# Tuning a minibinder against a DUF3368 protein, one mutation at a time

The starting design is a helical minibinder of 69 residues, and it has no reliably predicted way of sitting on its target, a DUF3368 domain-containing protein from Pseudomonadota.

Target sequence: MSKSLLVVDSGPLIALAKLGLLGLPGQLFGQVLVPEAVFNECLAQSQCEDAAAIRQAVASGVLCRIPADVPSEEVRATKLDPGETAAIASALARDAEILIDERQGRRSAQALGLQVIGVCGLLLLGKRAGHVQRLAPLMERLCAVGYYISPSLRSGMLAAAGECTD

Starting binder sequence: QDFDYFLEKFEAAFRGELSEEELEEFINKMEKLEKEYSGEMSEDELEEFDEFFAVFEIELRQLLAAKAQ

Here is the predicted structure of the unmutated complex.
């Protein structure tokens, strides 16, 4: 199965930096693209260690920094923040999948025909592909850094991963 | 009620209990509900469905592709 392009939003990228998993998207997708607006948001919004990890991932080619694409009127009408707008515009321009977690951003991307994945979905794919040994501790770390994971979603993910620890 | 159906089908799919036809039908039903909501779920249920869709759609499509071979 050929891997596809993945465009990432800033929230998920910062979360992956905190987990030490900036390399995971590239193990699952053909190329991982970071629009300029998203890159700048990551550097402005993250702690020094997270920002350094993201810079290094770009410098090493793990993440591919790309110039901004001009959003269509349809994309601008979504009224999303600049990073989400840039991510959606870039994904549409390249027929790429998109890594985005914010609810309105997800719904907008889906309505525009994009294939959407969140950080939790990425972790599940990583577990099933053999790149993540245990999903449960990573989900705990996501919650510890402020991510919300509903109880039903947590249960479903652990069941899908074969990690039901009653 | 519609959310309970989706949860049951998610679990069955990952346990390998759905045939190729059943998995494809389930994915199509998810996509139809996402695109053409008919008022069958509350706002809270729709939010949770959106969470599940964002997490599981790609995994389900990979499972379907694997079964088709």
């Amino acid at each position: 199965m050929s891997k596809s392009l993945l465009v990432v939003d800033s929230g998920p990228l910062i979360a992956l930096a905190k987990l030490g998993l900036l390399g995971l998207p590239g193990q699952l997708f053909g190329q991982v693209l970071v629009p300029e607006a998203v890159f700048n948001e990551c550097l402005a919004q993250s702690q020094c260690e997270d920002a350094a990890a993201i810079r290094q991932a770009v410098a090493s080619g793990v993440l591919c920094r790309i110039p901004a694409d001009v959003p269509s009127e349809e994309v601008r009408a979504t009224k999303l923040d600049p990073g989400e707008t840039a991510a959606i515009a870039s994904a549409l321009a390249r027929d790429a999948e998109i890594l985005i977690d914010e609810r309105q951003g997800r719904r907008s991307a889906q309505a525009l025909g994009l294939q959407v994945i969140g950080v939790c979905g990425l972790l599940l794919l990583g577990k099933r592909a053999g790149h993540v040994q245990r999903l449960a501790p990573l989900m705990e770390r996501l919650c510890a850094v402020g991510y919300y994971i509903s109880p039903s979603l947590r249960s479903g993910m652990l069941a899908a991963a074969g990690e039901c620890t009653d | 009620q519609d959310f309970d159906y989706f949860l049951e089908k998610f679990e069955a799919a990952f346990r390998g209990e759905l045939s190729e036809e059943e998995l494809e039908e389930f994915i199509n039903k998810m996509e139809k509900l996402e695109k053409e909501y008919s008022g069958e779920m509350s706002e809270d249920e729709l939010e949770e469905f959106d969470e599940f869709f964002a997490v599981f759609e790609i995994e389900l499509r990979q499972l379907l592709a694997a079964k088709a071979q």

Every structure and effect on binding described here is computed from modelled complexes, and none is measured. Each variant adds a mutation to the running best, initially the starting design, and is compared with it.

## 1. p.Val55Met

Within the binder, the p.Val55Met change decreases its predicted affinity for the target. Position 55 lies in helix 3. Neither the valine nor the longer methionine gives a dependable placement on the target, so there are no contacts to explain the loss. Val55 stays.

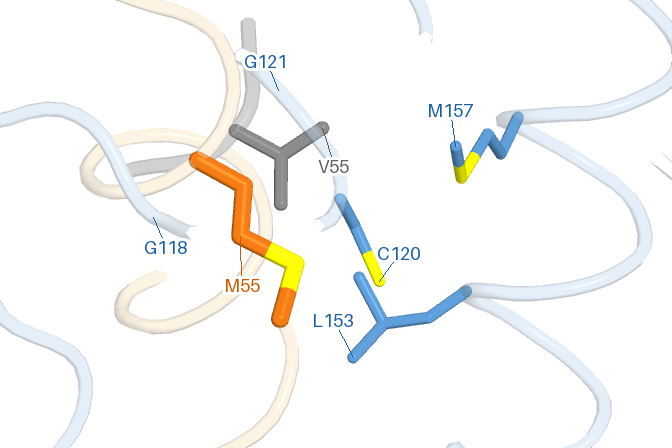
Binder mutation p.Val55Met, with the old side chain in gray, the new one in orange, and target residues including Cys120, Leu153 and Met157 in blue. In every panel, a dashed line is a polar contact in that particular model; some don't hold up in repeat predictions, and the text doesn't count them.

## 2. p.Phe56Ile

If the binder takes on p.Phe56Ile, its engagement with the target is predicted to be impaired. An aromatic ring in helix 3 gives way to a smaller, branched side chain. The binding mode remains uncertain, and so does the cause of the decline. The starting design is still the running best.

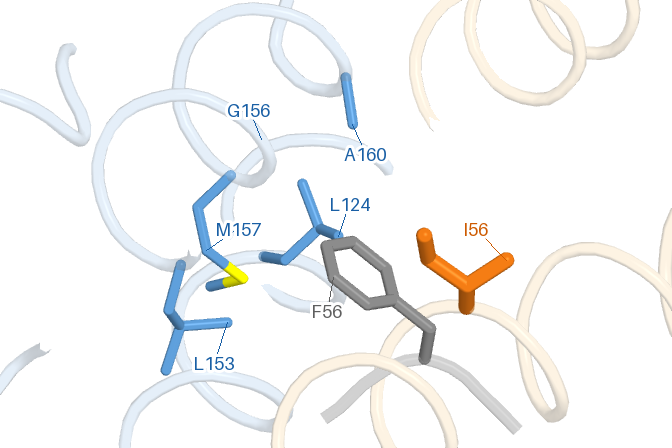
Binder mutation p.Phe56Ile with target residues Leu124, Leu153, Gly156, Met157 and Ala160.

## 3. p.Ile58Tyr

The variant carrying p.Ile58Tyr is predicted to bind more strongly than the running best. The binder now has a well-defined placement, in which Tyr58 of helix 3 rests against target Phe29, Glu97 and Ile117 and hydrogen-bonds to Glu97.

Tyrosine offers a ring to the nonpolar residues and a hydroxyl to the carboxylate, a pairing that plausibly anchors the helix. The mutation is carried forward.

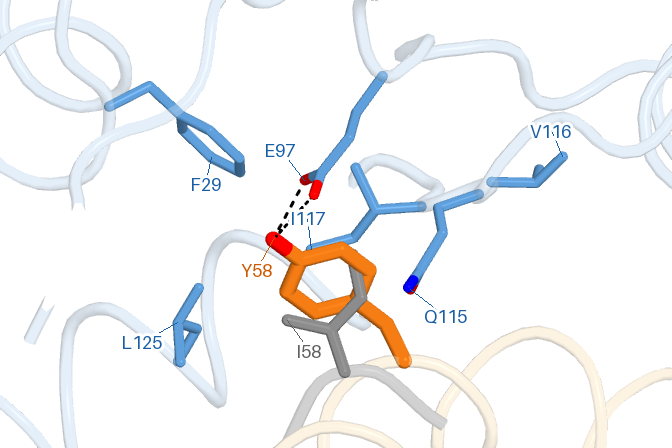
Binder mutation p.Ile58Tyr with target residues including Phe29, Glu97 and Ile117.

## 4. p.Lys35Arg

The p.Lys35Arg change leaves the binder's predicted affinity essentially unaltered. Neither side chain at this helix 2 position makes a lasting contact with the target, and both are positively charged, which fits the neutral result. Lys35 stays.

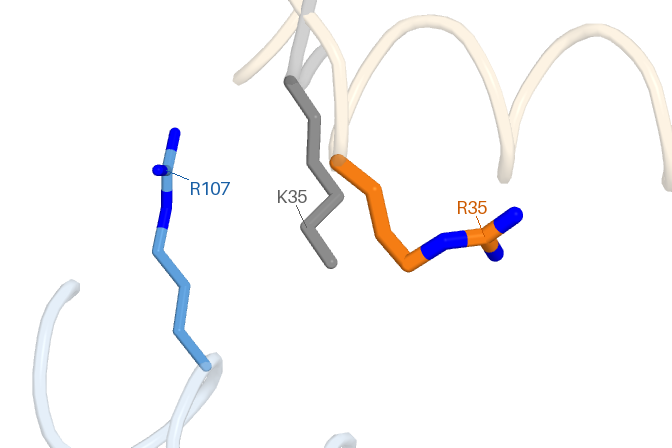
Binder mutation p.Lys35Arg with target residue Arg107.

## 5. p.Glu59Ser

With p.Glu59Ser, the binder's engagement with the target is expected to be preserved. Glu59, in helix 3, lies against target Arg128 and forms a salt bridge with it, whereas serine only grazes target Leu124, Leu125 and Arg128.

The salt bridge seems to bring little net benefit, perhaps because pairing charges means giving up some of their contact with water. The running best is unchanged.

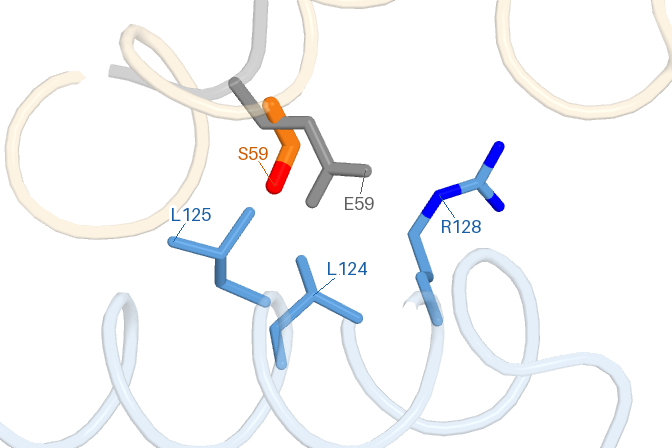
Binder mutation p.Glu59Ser with target residues Leu124, Leu125 and Arg128.

## 6. p.Glu59Pro

The p.Glu59Pro variant is computed to bind more strongly than the running best. The salt bridge to target Arg128 goes, and the proline ring settles against target Gly121, Leu124 and Leu125. Elsewhere, binder Phe14 gains contact with target Leu124 and a backbone hydrogen bond to Arg128, while binder Glu48 loses its hydrogen bond to target Ser150.

Serine also removes the charge and brings no gain, so the benefit probably comes from proline's compact nonpolar ring or the accompanying shifts. Although proline often disrupts helices, here it is carried forward.

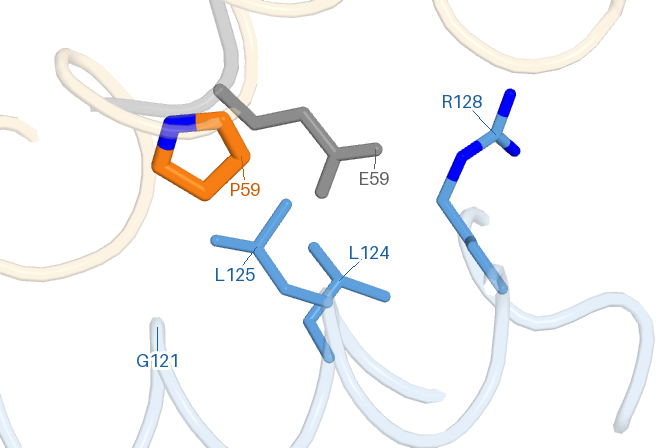
Binder mutation p.Glu59Pro with target residues Gly121, Leu124, Leu125 and Arg128.

## 7. p.Tyr58Arg

Within the binder, p.Tyr58Arg decreases predicted affinity. In the running best, Tyr58 contacts target Phe29, Glu97, Gln115, Val116, Ile117 and Leu125, and hydrogen-bonds to Glu97. Arginine forms a salt bridge with Glu97 and still meets Phe29 and Leu125, but gives up the stretch from Gln115 to Ile117.

Binder Glu11 also loses target Ala159, and binder Phe14 loses its newly gained contacts, although binder Phe56 and Pro59 pick up target Ala160 and Arg128, respectively. A complementary charge apparently cannot replace the fit of the tyrosine, which stays.

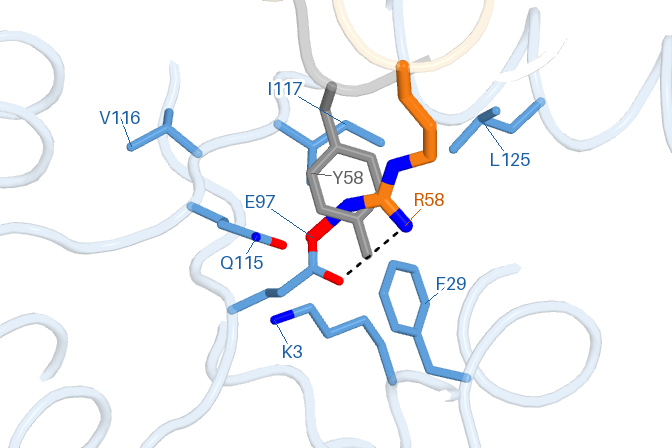
Binder mutation p.Tyr58Arg with target residues including Phe29, Glu97, Ile117 and Leu125.

## 8. p.Ala54His

If the binder takes on p.Ala54His, its engagement is predicted to be enhanced. Ala54, in helix 3, touches only target Arg106. Histidine keeps that contact, adds target Gly118, and hydrogen-bonds to Asp101 and the backbone of Ile100. Its ring probably helps by reaching polar partners that a methyl group cannot use.

Nearby, binder Glu51 exchanges its hydrogen bonds to target Ser150 for a salt bridge with Arg106, and binder Glu48 regains Ser150. The backbone hydrogen bond between binder Phe14 and target Arg128 disappears. His54 joins the running best.

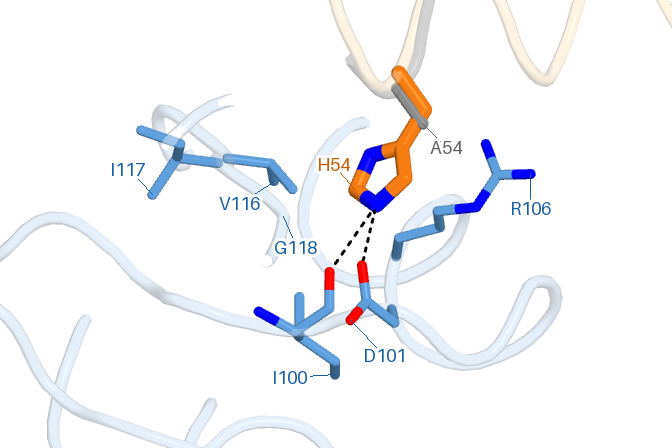
Binder mutation p.Ala54His with target residues including Ile100, Asp101, Arg106 and Gly118.

## 9. p.Phe3Leu

The p.Phe3Leu variant is predicted to bind about as strongly as the running best. Phe3, early in helix 1, only brushes target Ser152, and leucine makes no persistent contact. The backbone hydrogen bond between binder Phe14 and target Arg128 returns without evident benefit. Position 3 looks peripheral, and the mutation is not kept.

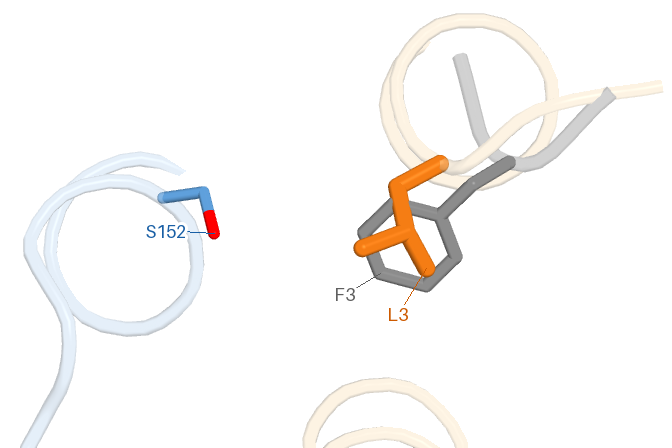
Binder mutation p.Phe3Leu with target residue Ser152.

## 10. p.Glu51Tyr

The p.Glu51Tyr change does not appreciably alter the binder's computed affinity. Glu51, in helix 3, forms salt bridges with target Arg103 and Arg106, while tyrosine leans on target Leu153 instead. Binder Glu48 loses its hydrogen bond to target Ser152, and binder Val55 loses contact with target Met157.

The new packing may offset these losses, or the lost contacts may be worth little. Glu51 stays.

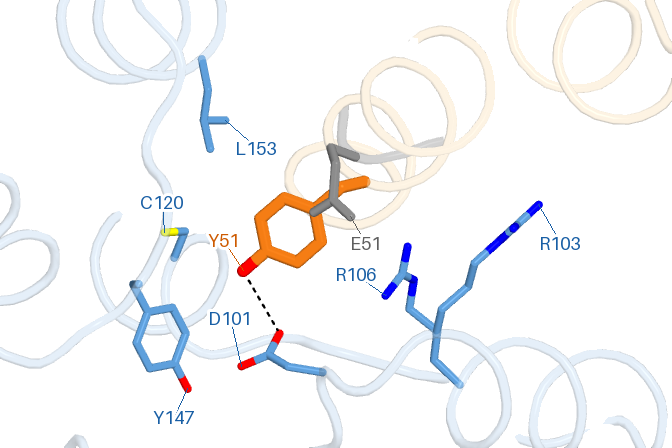
Binder mutation p.Glu51Tyr with target residues including Arg103, Arg106 and Leu153.

## 11. p.Glu51Met

With p.Glu51Met, engagement with the target is expected to be preserved. Methionine gives up the same salt bridges and makes only glancing contact with target Arg106 and Leu153. Since little replaces them this time, the simpler inference is that these bridges are dispensable. The running best is unchanged.

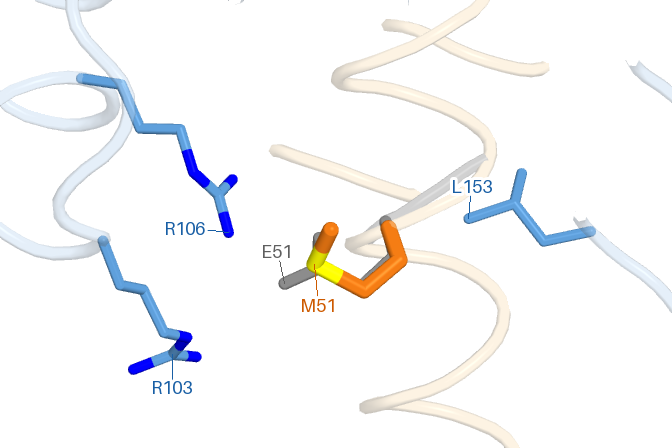
Binder mutation p.Glu51Met with target residues Arg103, Arg106 and Leu153.

## 12. p.Asp50Trp

The p.Asp50Trp variant is modelled to bind about as strongly as the running best. Asp50, in helix 3, forms salt bridges with target Arg103, Arg106 and Arg107, whereas tryptophan merely skims Arg106 and Arg107.

Tolerance of so drastic a swap suggests an exposed position, and neighbouring binder Glu51 may supply enough negative charge. Asp50 is retained.

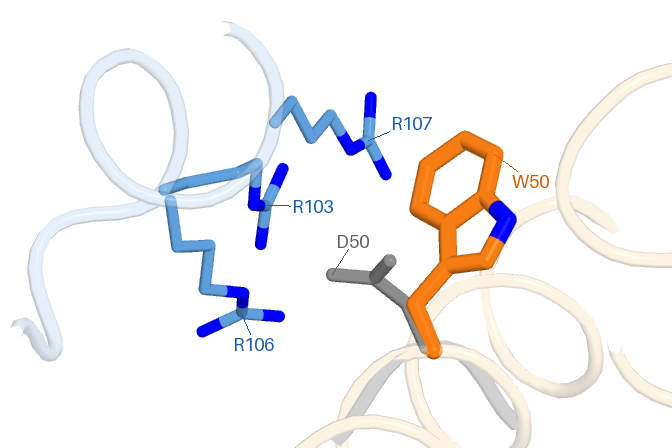
Binder mutation p.Asp50Trp with target residues Arg103, Arg106 and Arg107.

## 13. p.Phe56Leu

Within the binder, p.Phe56Leu lowers predicted affinity. Phe56 covers a nonpolar patch formed by target Leu124, Leu153, Gly156 and Met157, and leucine keeps only a faint contact with Leu153. Binder Gln62 gains contact with target Leu125, but binder Glu34, Glu48 and Glu51 lose polar links to target Arg107, Ser150 and Arg106, respectively.

Hydrophobicity alone seems insufficient here, as the patch appears to need the reach and broad face of the ring. Phe56 stays.

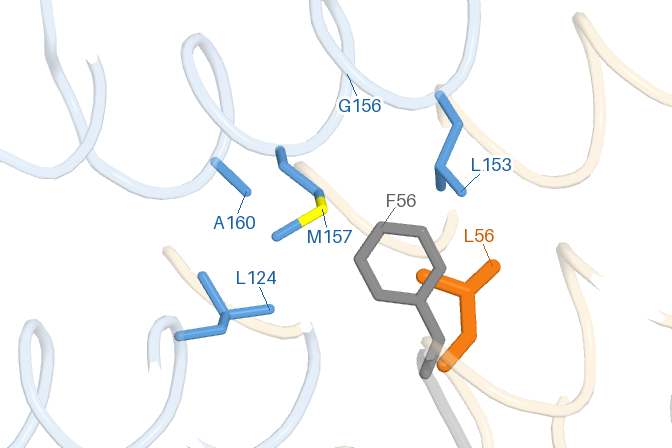
Binder mutation p.Phe56Leu with target residues including Leu124, Leu153, Gly156 and Met157.

## 14. p.Tyr58Trp

If the binder takes on p.Tyr58Trp, its engagement is predicted to be severely impaired. Like tyrosine, tryptophan lies against target Phe29, Glu97, Gln115, Ile117 and Leu125, but it makes no hydrogen bond to Glu97. Binder His54 gains contact with target Ile117, and binder Phe14 loses target Leu124.

The larger ring may fit awkwardly or cover the carboxylate without satisfying it. Read alongside the arginine variant, this suggests that the site needs both close packing and a well-placed hydrogen-bond donor. Tyr58 is retained.

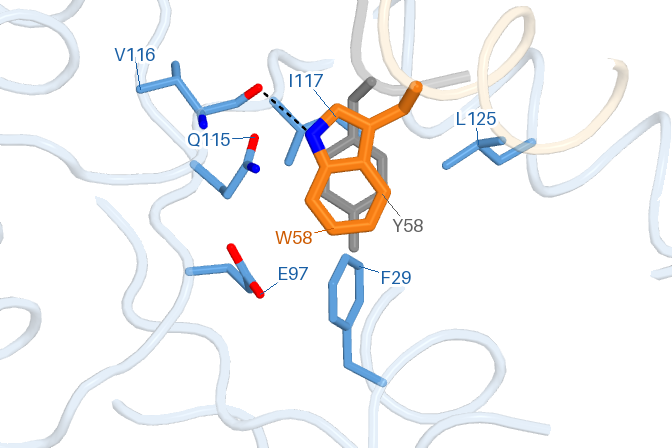
Binder mutation p.Tyr58Trp with target residues including Phe29, Glu97, Gln115, Ile117 and Leu125.

## 15. p.Phe10Ile

The p.Phe10Ile variant is predicted to bind more strongly than the running best. Phe10, in helix 1, has no stable contact with the target, and isoleucine only just reaches target Gly156 and Ala160. Meanwhile, binder Glu34 loses its salt bridge to target Arg107, and binder Phe52 loses contact with target Ser152.

These contacts do not explain the gain, though the smaller side chain might let helix 1 settle better. The mutation is carried forward.

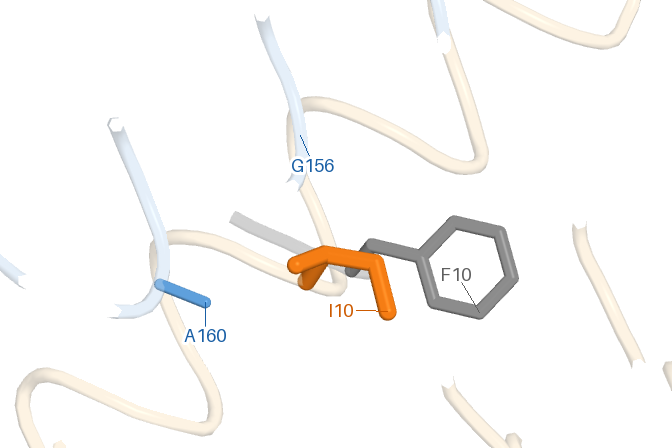
Binder mutation p.Phe10Ile with target residues Gly156 and Ala160.

## 16. p.Phe14Val

The p.Phe14Val change decreases the binder's predicted affinity. Both side chains at this helix 1 position rest against target Arg128 and Ala160, and binder Glu34 even recovers its salt bridge to target Arg107. The contact partners alone do not account for the loss, but valine probably covers less of their surface. Phe14 stays.

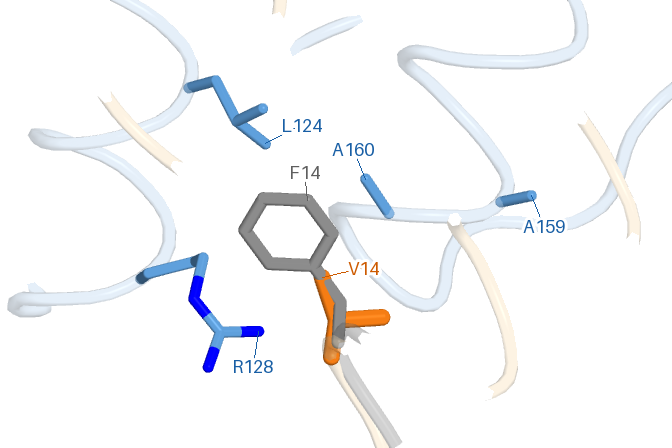
Binder mutation p.Phe14Val with target residues Leu124, Arg128, Ala159 and Ala160.

## The final design and what the target wants

The best design overall carries p.Phe10Ile + p.Ala54His + p.Ile58Tyr + p.Glu59Pro. Its predicted binding is far better than that of the starting design, and its interface is modelled with confidence.

Final binder sequence: QDFDYFLEKIEAAFRGELSEEELEEFINKMEKLEKEYSGEMSEDELEEFDEFFHVFEYPLRQLLAAKAQ

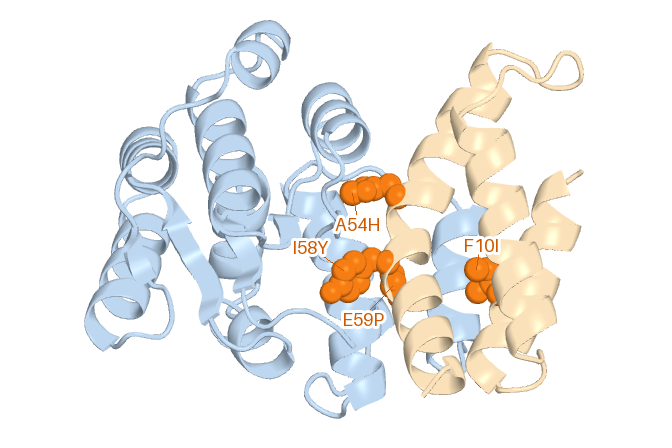
The final complex, with the target in pale blue, the binder in pale orange, and the side chains that differ from the start as orange spheres.

The predictions favor an interface carried by binder helix 3. Position 58 prefers tyrosine, with its ring against target Phe29, Ile117 and Leu125 and a hydrogen bond to Glu97. Position 54 benefits from a histidine that reaches target Asp101 and the Ile100 backbone. Position 56 favors phenylalanine over target Leu124, Leu153 and Met157, and position 59 a compact proline against target Gly121, Leu124 and Leu125. Binder Val55 sits on target Cys120, Leu153 and Met157. In helix 1, the preference is for phenylalanine at 14 and, for less clear reasons, isoleucine at 10.

Salt bridges to the target's arginines appear to matter less: the binder's acid at 50 or 51 can be replaced with little predicted effect, although removing both is untested. The predictions argue against arginine or, above all, tryptophan at 58, and against smaller aliphatic side chains in place of the rings at 14 and 56. Methionine at 55 is also disfavored, though that evidence comes from a design with no settled binding mode.